# Mutations in a minibinder against a Bacteroidota RNA polymerase

The target is RNA polymerase from Bacteroidota, possibly a single domain of it.

Target sequence: MEINYAFIVRRFEEYFDLWSSKVYQYALNKTKSSYLAEETVQRVFIKLWKNMRDKNIDSSIESQIFCITRTVVIDLVKAEYNRKKLLDHDQTVVLRHSPHDDFYAKQLSSTLHEIVDKLPKKRREIFMLSRFSNLSHQEIAKKLAISTKTVENQLTLALKTIRKALLFSILVQIIF

Starting binder: SDEDEIAEEAFKELGKVLAILYKVVHGDDDDDREEKKRDLKKAKRMLRKIMRKVKNNELLFDMVLYILIKTDIYIFKNGY

Co-folded model of the target and the binder:
């Protein structure tokens, strides 16, 4: 079992090294956007990792990279075309601040949702009940049949993780 | 738990990686390019160590991979 994990991780690293720049260049050529090309690489290799972890490690990984890359690029190009078409049609120039500020606000909100979605299942459920359903700690404890101390501990850990992940996301954008 | 401890250590190590990357990216253009090359290689080695430790933590794995991708693109764009 541990040997299988080490093998899967090693295989993933090898394919990432061989293919990440090739996927980037392909996506850059197709999308004409370094932002979409970076998004493509991330989606491709996150999906590849999940497939390798959850499936047989001897599957045709090169075929998976090719298929995933094509699908992701097509999806992103379609989404970008539809987004651009809506902006041009509405002349959505009712921005009272720079497009750069709007981009940051949208990116931060999207990043928060992604972080919350990746919390451990029970921790995420407790966080969602507190933040979006506005339940008190006692109400959550009652609903999930757990102690209020457990609810408080899980919320503390969730908030700690969310704050750190948001901080690192912002720091990466400042650096790069 | 062991998972929460691994996550804490991973965030600590990621902070060290970002410090290295900040120095490389925002350092003076006239700085030693060979030192920057060594620092970028070090940052990537550190990121891969973290990635192996957090392979069962979806959030941290995705974060490390994101930073790796950004680092590789920086290397490619700047001829390192």
């Amino acid at each position: 079992m541990e040997i299988n994990y080490a093998f899967i991780v090693r295989r993933f690293e090898e394919y990432f090294d061989l293919w990440s720049s090739k996927v980037y260049q392909y996506a850059l050529n197709k999308t004409k956007s370094s932002y979409l090309a970076e998004e493509t690489v991330q989606r491709v290799f996150i999906k590849l990792w999940k497939n390798m972890r959850d499936k047989n490690i001897d599957s045709s990984i090169e075929s998976q990279i090719f298929c995933i890359t094509r699908t992701v690029v097509i999806d992103l190009v379609k989404a970008e075309y539809n987004r651009k078409k809506l902006l041009d049609h509405d002349q959505t120039v009712v921005l009272r601040h720079s497009p750069h500020d709007d981009f940051y606000a949208k990116q931060l909100s999207s990043t928060l949702h992604e972080i919350v979605d990746k919390l451990p299942k029970k921790r995420r459920e407790i966080f969602m009940l507190s933040r979006f359903s506005n339940l008190s700690h006692q109400e959550i404890a009652k609903k999930l049949a757990i102690s209020t101390k457990t609810v408080e501990n899980q919320l503390t850990l969730a908030l700690k993780t969310i704050r750190k992940a948001l901080l690192f996301s912002i720091l990466v954008q400042i650096i790069f | 738990s062991d998972e929460d401890e691994i996550a804490e250590e991973a965030f600590k190590e990621l902070g060290k990686v970002l410090a290295i990357l900040y120095k490389v990216v925002h350092g003076d253009d006239d700085d030693d390019r060979e030192e920057k090359k060594r620092d970028l290689k070090k940052a990537k080695r550190m990121l891969r160590k973290i990635m192996r430790k957090v392979k069962n933590n979806e959030l941290l794995f995705d974060m490390v991979l994101y930073i790796l991708i950004k680092t590789d693109i920086y290397i490619f764009k700047n001829g390192y």

All structures and binding effects here are inferred by computation, not observed in experiments.

1. Does mutating the binder's glutamate 35 to lysine damage the predicted interface? Result: No, binding likely holds. Position 35, in helix 2, makes no lasting contact with the target with either charge, which probably explains why the reversal matters so little. The parent sequence, meaning the best design so far, remains the starting binder.

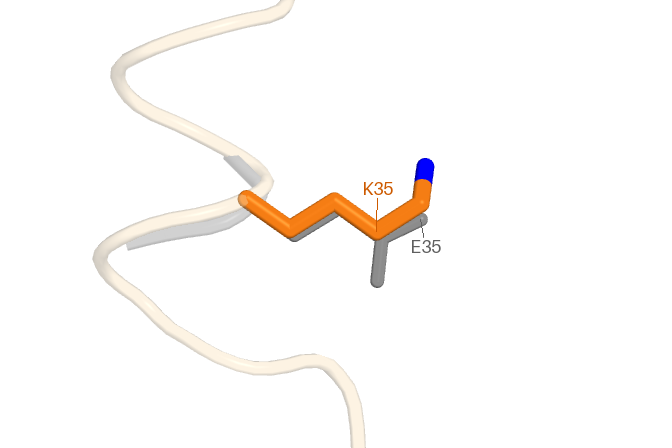
Glutamate 35 to lysine, with the old side chain gray and the new one orange; target residues, blue in the close-ups, are too distant to appear here. These views use one predicted model apiece and draw its polar contacts as dashes; the text counts only contacts that most of the models share.

2. Does tyrosine 66 to asparagine, in binder helix 3, reduce predicted binding? Result: No, it increases it. The tyrosine lies against the target's Gln42 and Val172, whereas asparagine only grazes Gln42. The binder's Val25 and Leu65 also lose some hydrophobic contact. A small polar residue may sit more comfortably beside glutamine, but these contacts do not explain the gain. Asn66 enters the parent sequence.

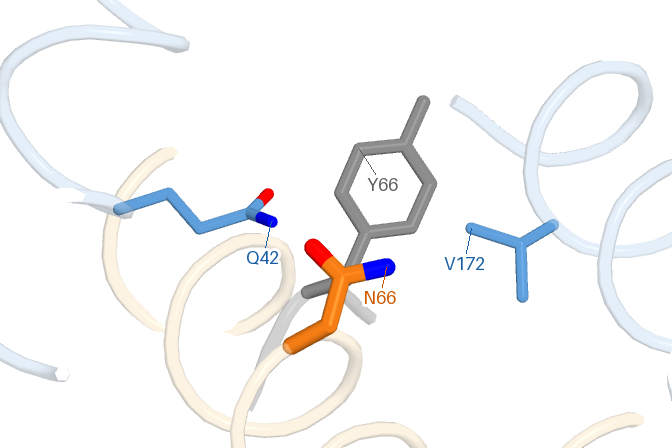
Tyrosine 66 to asparagine, with target Gln42 and Val172.

3. Consider lysine 55 to proline, in the loop between binder helices 2 and 3. Does it raise, lower or preserve predicted binding? Result: It preserves it. Proline keeps the lysine's contact with target Tyr5 and also reaches Trp49, while binder Asn56 gains a hydrogen bond to Tyr5. Lost contacts with target Phe16 and Phe176 may offset these gains. The mutation is not kept.

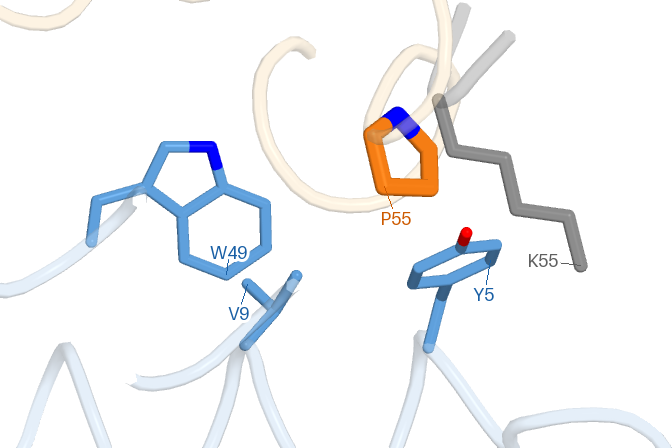
Lysine 55 to proline, with target Tyr5, Val9 and Trp49.

4. How do aspartate 62 to leucine, aspartate 72 to serine and phenylalanine 76 to tyrosine, all in binder helix 3, together affect affinity? Result: Computed affinity shows no discernible change. Leu62 trades a salt bridge with target Lys118 for nonpolar contact with it. Ser72 stays against target Phe16 and removes a negative charge near target Asp17. Tyr76 keeps the contact with target Ser21, adds Tyr24 and hydrogen-bonds to Gln25. Gains and losses may cancel, and the parent sequence stands.

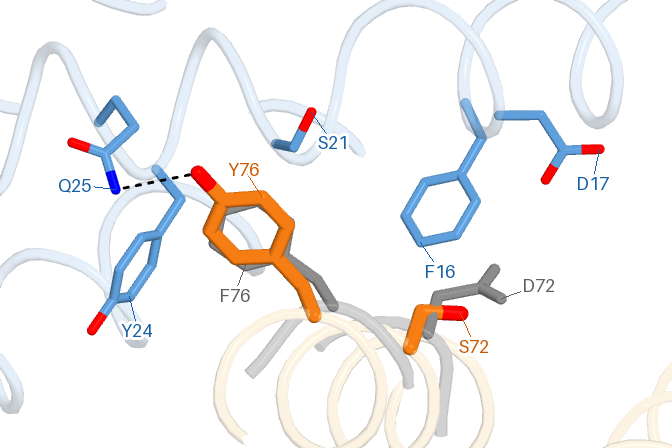
Phenylalanine 76 to tyrosine and aspartate 72 to serine, with target Phe16, Asp17, Ser21, Tyr24 and Gln25.

5. If you tried arginine 48 to lysine with phenylalanine 76 to tyrosine in the binder, what would you anticipate? Result: Essentially no change in predicted binding. In helix 2, Lys48 still touches target Glu13 but moves the salt bridge from there to Asp17, exchanging one acidic partner for another. Tyr76 leaves target Ser21 and hydrogen-bonds to Gln25, while binder Arg52 comes near the like-charged target Arg10. This candidate is set aside.

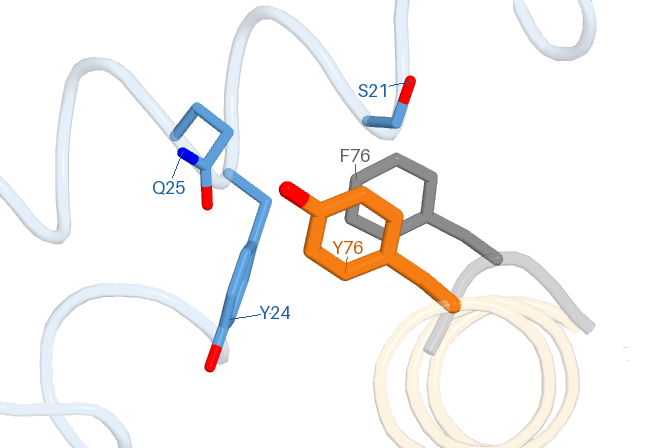
Phenylalanine 76 to tyrosine, with target Ser21, Tyr24 and Gln25.

6. Should glutamate 58 to isoleucine with aspartate 72 to asparagine be considered a gain-of-binding variant? Result: No, it is predicted to lose a great deal of binding. In the parent sequence, these helix 3 residues rest against target Lys118 and Phe16, respectively. The candidate cannot be placed reliably on the target, so its new contacts are unknown. Removing an acid beside Lys118 may be costly, but the two mutations cannot be judged separately. Both are dropped.

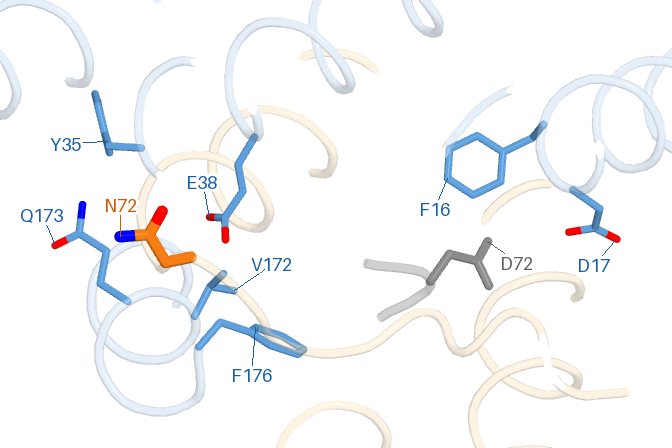
Aspartate 72 to asparagine, overlaid on the parent sequence's pose, with target Phe16, Asp17, Tyr35, Glu38, Val172, Gln173 and Phe176.

7. Can you tell whether lysine 44 to glutamate, in binder helix 2, harms the interface? Result: Binding likely holds. Neither side chain engages the target consistently, although the modelled pose shifts. Binder Ala19 and Tyr22 now meet target Tyr5, and binder Glu8 loses its salt bridge to target Lys164. Local contacts do not account for the shift. The parent sequence keeps Lys44.

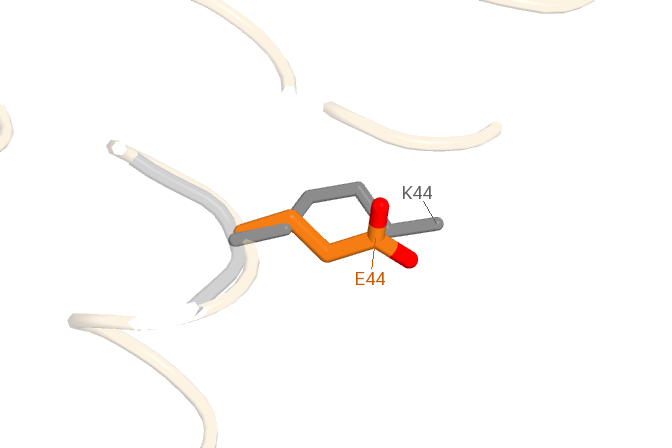
Lysine 44 to glutamate, with the old binder overlaid on the new pose and no target residue near enough to draw.

8. Does leucine 18 to tyrosine, in binder helix 1, reduce binding to the target? Result: Yes, it reduces predicted binding. Leucine nestles among the target's Phe168, Leu171, Val172 and Ile175. Tyrosine touches the same residues and adds a hydrogen bond to the Phe168 backbone. The likely inference is that this hydrophobic patch suits a compact aliphatic group better than a larger ring with a polar tip. Leu18 stays.

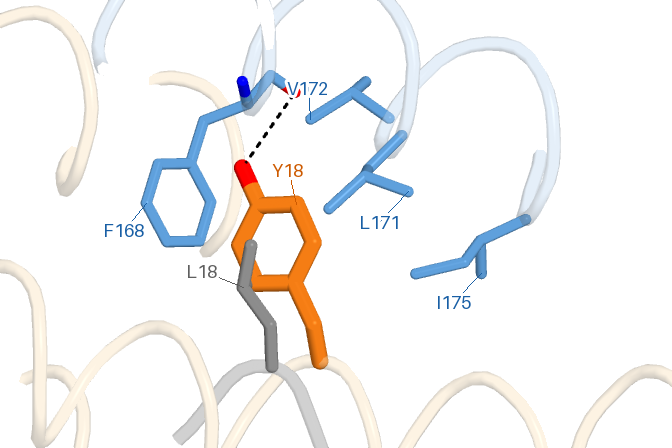
Leucine 18 to tyrosine, with target Phe168, Leu171, Val172 and Ile175.

9. Consider glutamate 8 to isoleucine with leucine 59 to phenylalanine. Is predicted binding raised, lowered or preserved? Result: It is lowered sharply. In helix 1, Glu8 forms salt bridges with target Lys160 and Lys164, which isoleucine cannot replace. In helix 3, Phe59 keeps target Ile115 and Lys118 and adds Ala165, but binder Met63 and Leu65 lose contact with target Ala165 and Ile46, respectively. Lost charge pairing, crowding by the ring or both could be responsible. Neither mutation is kept.

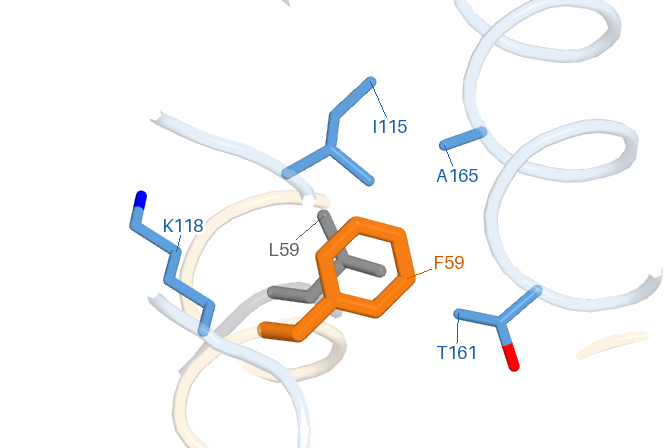
Leucine 59 to phenylalanine, with target Ile115, Lys118, Thr161 and Ala165.

10. What effect does arginine 52 to alanine, in binder helix 2, have on affinity? Result: None is discernible in the prediction. The arginine has no persistent partner in the current parent sequence, and alanine merely brushes target Val9, so there seems little to lose or gain. Arg52 remains.

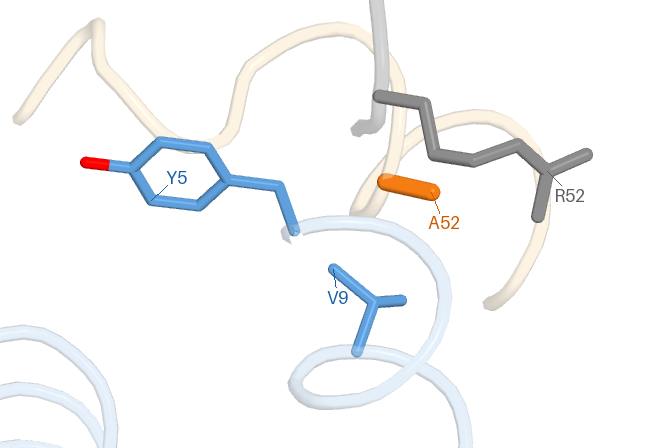
Arginine 52 to alanine, with target Tyr5 and Val9.

11. What would you expect from combining lysine 55 to proline with aspartate 72 to serine? Result: An improvement in predicted binding. Pro55 retains target Tyr5, which binder Asn56 now touches too, and binder Leu59 gains target Ala165. Ser72 retains target Phe16 without placing a negative charge beside Asp17. A stiffer loop and less repulsion could both help. However, proline alone is neutral in candidate 3, as is the combination containing serine in candidate 4, so neither earns sole credit. Both join the parent sequence.

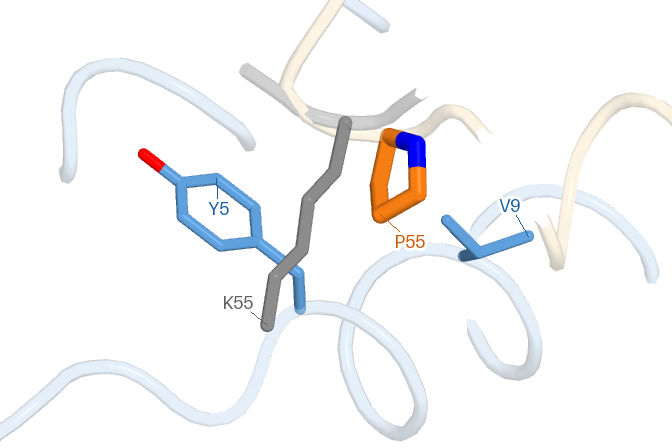
Lysine 55 to proline, with target Tyr5 and Val9.

12. Do arginine 48 to lysine, aspartate 62 to leucine and phenylalanine 76 to tyrosine together make a gain-of-binding variant? Result: Yes, it is predicted to gain binding. Lys48 preserves the contact with target Glu13 and the salt bridge to Asp17, and Tyr76 stays against target Ser21 and Tyr24. Leu62 gives up the salt bridge to target Lys118, instead lying against that residue and Ile46. Binder Lys70 also replaces Lys77 as the partner of target Glu38. The added hydrophobic contact may help, but no mutation is isolated, and each appears in a neutral combination on the previous parent sequence. All three are carried forward.

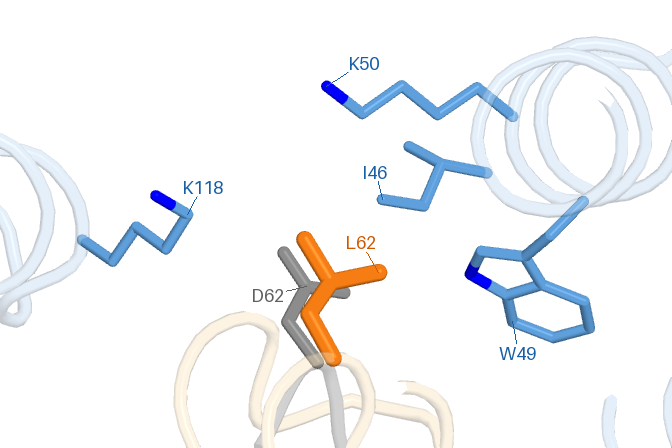
Aspartate 62 to leucine, with target Ile46, Trp49, Lys50 and Lys118.

13. Would leucine 14 to tryptophan, lysine 48 to asparagine and phenylalanine 61 to valine damage the interface? Result: Yes, binding likely suffers greatly. In helix 1, the bulkier Trp14 still meets target Phe168. Asn48 loses the salt bridge to target Asp17, although binder Lys44 picks it up. In helix 3, the smaller Val61 keeps target Trp49 but loses Val9. Binder Asn66 also loses the hydrogen bonding to target Gln42 that it has in the current parent sequence. Blame cannot be assigned to any one mutation, and all are dropped.

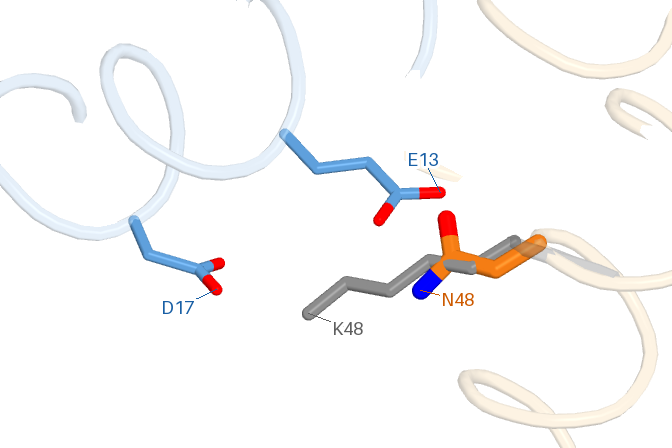
Lysine 48 to asparagine, with target Glu13 and Asp17.

14. Do phenylalanine 11 to histidine, glutamate 58 to aspartate and leucine 65 to serine reduce predicted binding? Result: Yes, by a large margin. In helix 1, His11 keeps target Lys164 and Phe168 but offers a more polar ring. Asp58 switches its salt bridge from target Lys50 to Arg53. In helix 3, Ser65 loses the leucine's hold on target Phe12 and Ile46. Weaker hydrophobic packing is a plausible cause, though the mutations are not tested separately. The parent sequence is unchanged.

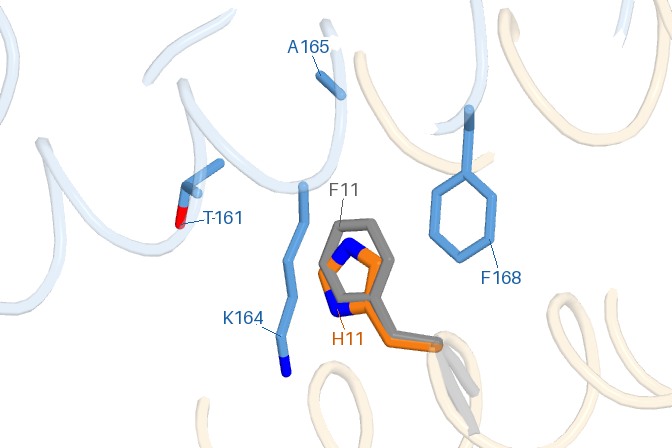
Phenylalanine 11 to histidine, with target Thr161, Lys164, Ala165 and Phe168.

15. Consider phenylalanine 11 to leucine, glutamate 58 to proline and leucine 59 to glutamate. Does predicted binding rise, fall or hold? Result: It falls steeply. Leu11 still touches target Lys164 and Phe168. Pro58 loses target Lys50 and Lys118, only skimming Arg53, and Glu59 leaves target Ile115 and Lys118 for Thr161. Binder Asp4 and Glu8 lose salt bridges to target Arg123 and Lys160, respectively. Proline may distort helix 3, and glutamate may suit a nonpolar site poorly, but their shares are unknown. None is kept.

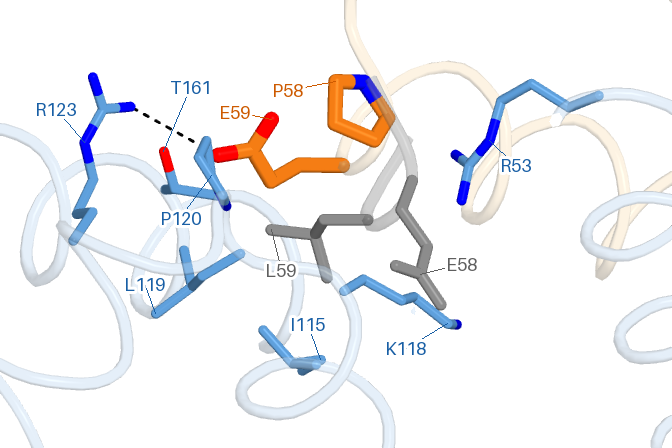
Leucine 59 to glutamate and glutamate 58 to proline, with target Arg53, Ile115, Lys118, Leu119, Pro120, Arg123 and Thr161.

The best design is candidate 12, which carries Lys48, Pro55, Leu62, Asn66, Ser72 and Tyr76. Its interface is modelled with confidence, and it is predicted to bind far better than the starting binder.

Final binder: SDEDEIAEEAFKELGKVLAILYKVVHGDDDDDREEKKRDLKKAKRMLKKIMRKVPNNELLFLMVLNILIKTSIYIYKNGY

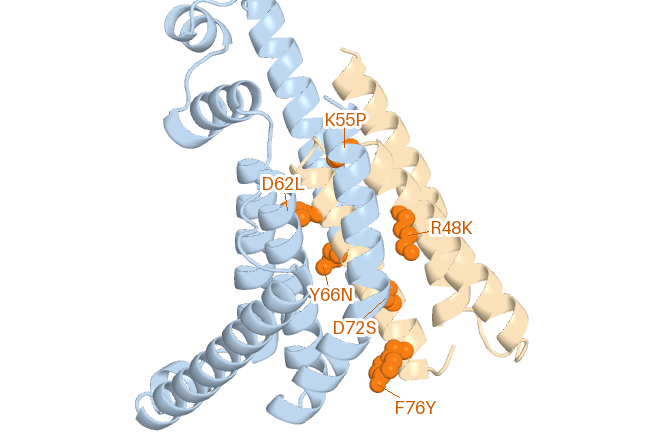
The final complex, with the target pale blue, the binder pale orange and side chains that differ from the start as orange spheres.

For this target, the predictions favor two hydrophobic faces bordered by complementary charges. In binder helix 1, Phe11, Leu14, Leu18, Leu21, Tyr22 and Val25 cover the target surface from Phe168 to Phe176, with leucine preferred over tyrosine at 18. In helix 3, Leu59, Phe61, Leu62, Leu65 and Ile69 provide nonpolar contact with target Ile115, Trp49, Ile46, Phe12 and Phe16.

Around these, the favored design has acids at binder positions 4, 8 and 58, facing target Arg123, Lys160, Lys164 and Lys50, and bases at 48 and 70, facing target Asp17 and Glu38. Asparagine is favored over tyrosine at 66, beside target Gln42. Pro55 and Ser72 help as a pair, and Lys48, Leu62 and Tyr76 as a group, while positions 35, 44 and 52 tolerate the mutations tried.

The predictions caution against enlarging Leu18, even for an added hydrogen bond. They also argue against replacing Glu8 or Glu58, or changing the size or polarity of the hydrophobic residues at 11, 14, 59, 61 and 65, although that evidence comes only from combined mutations.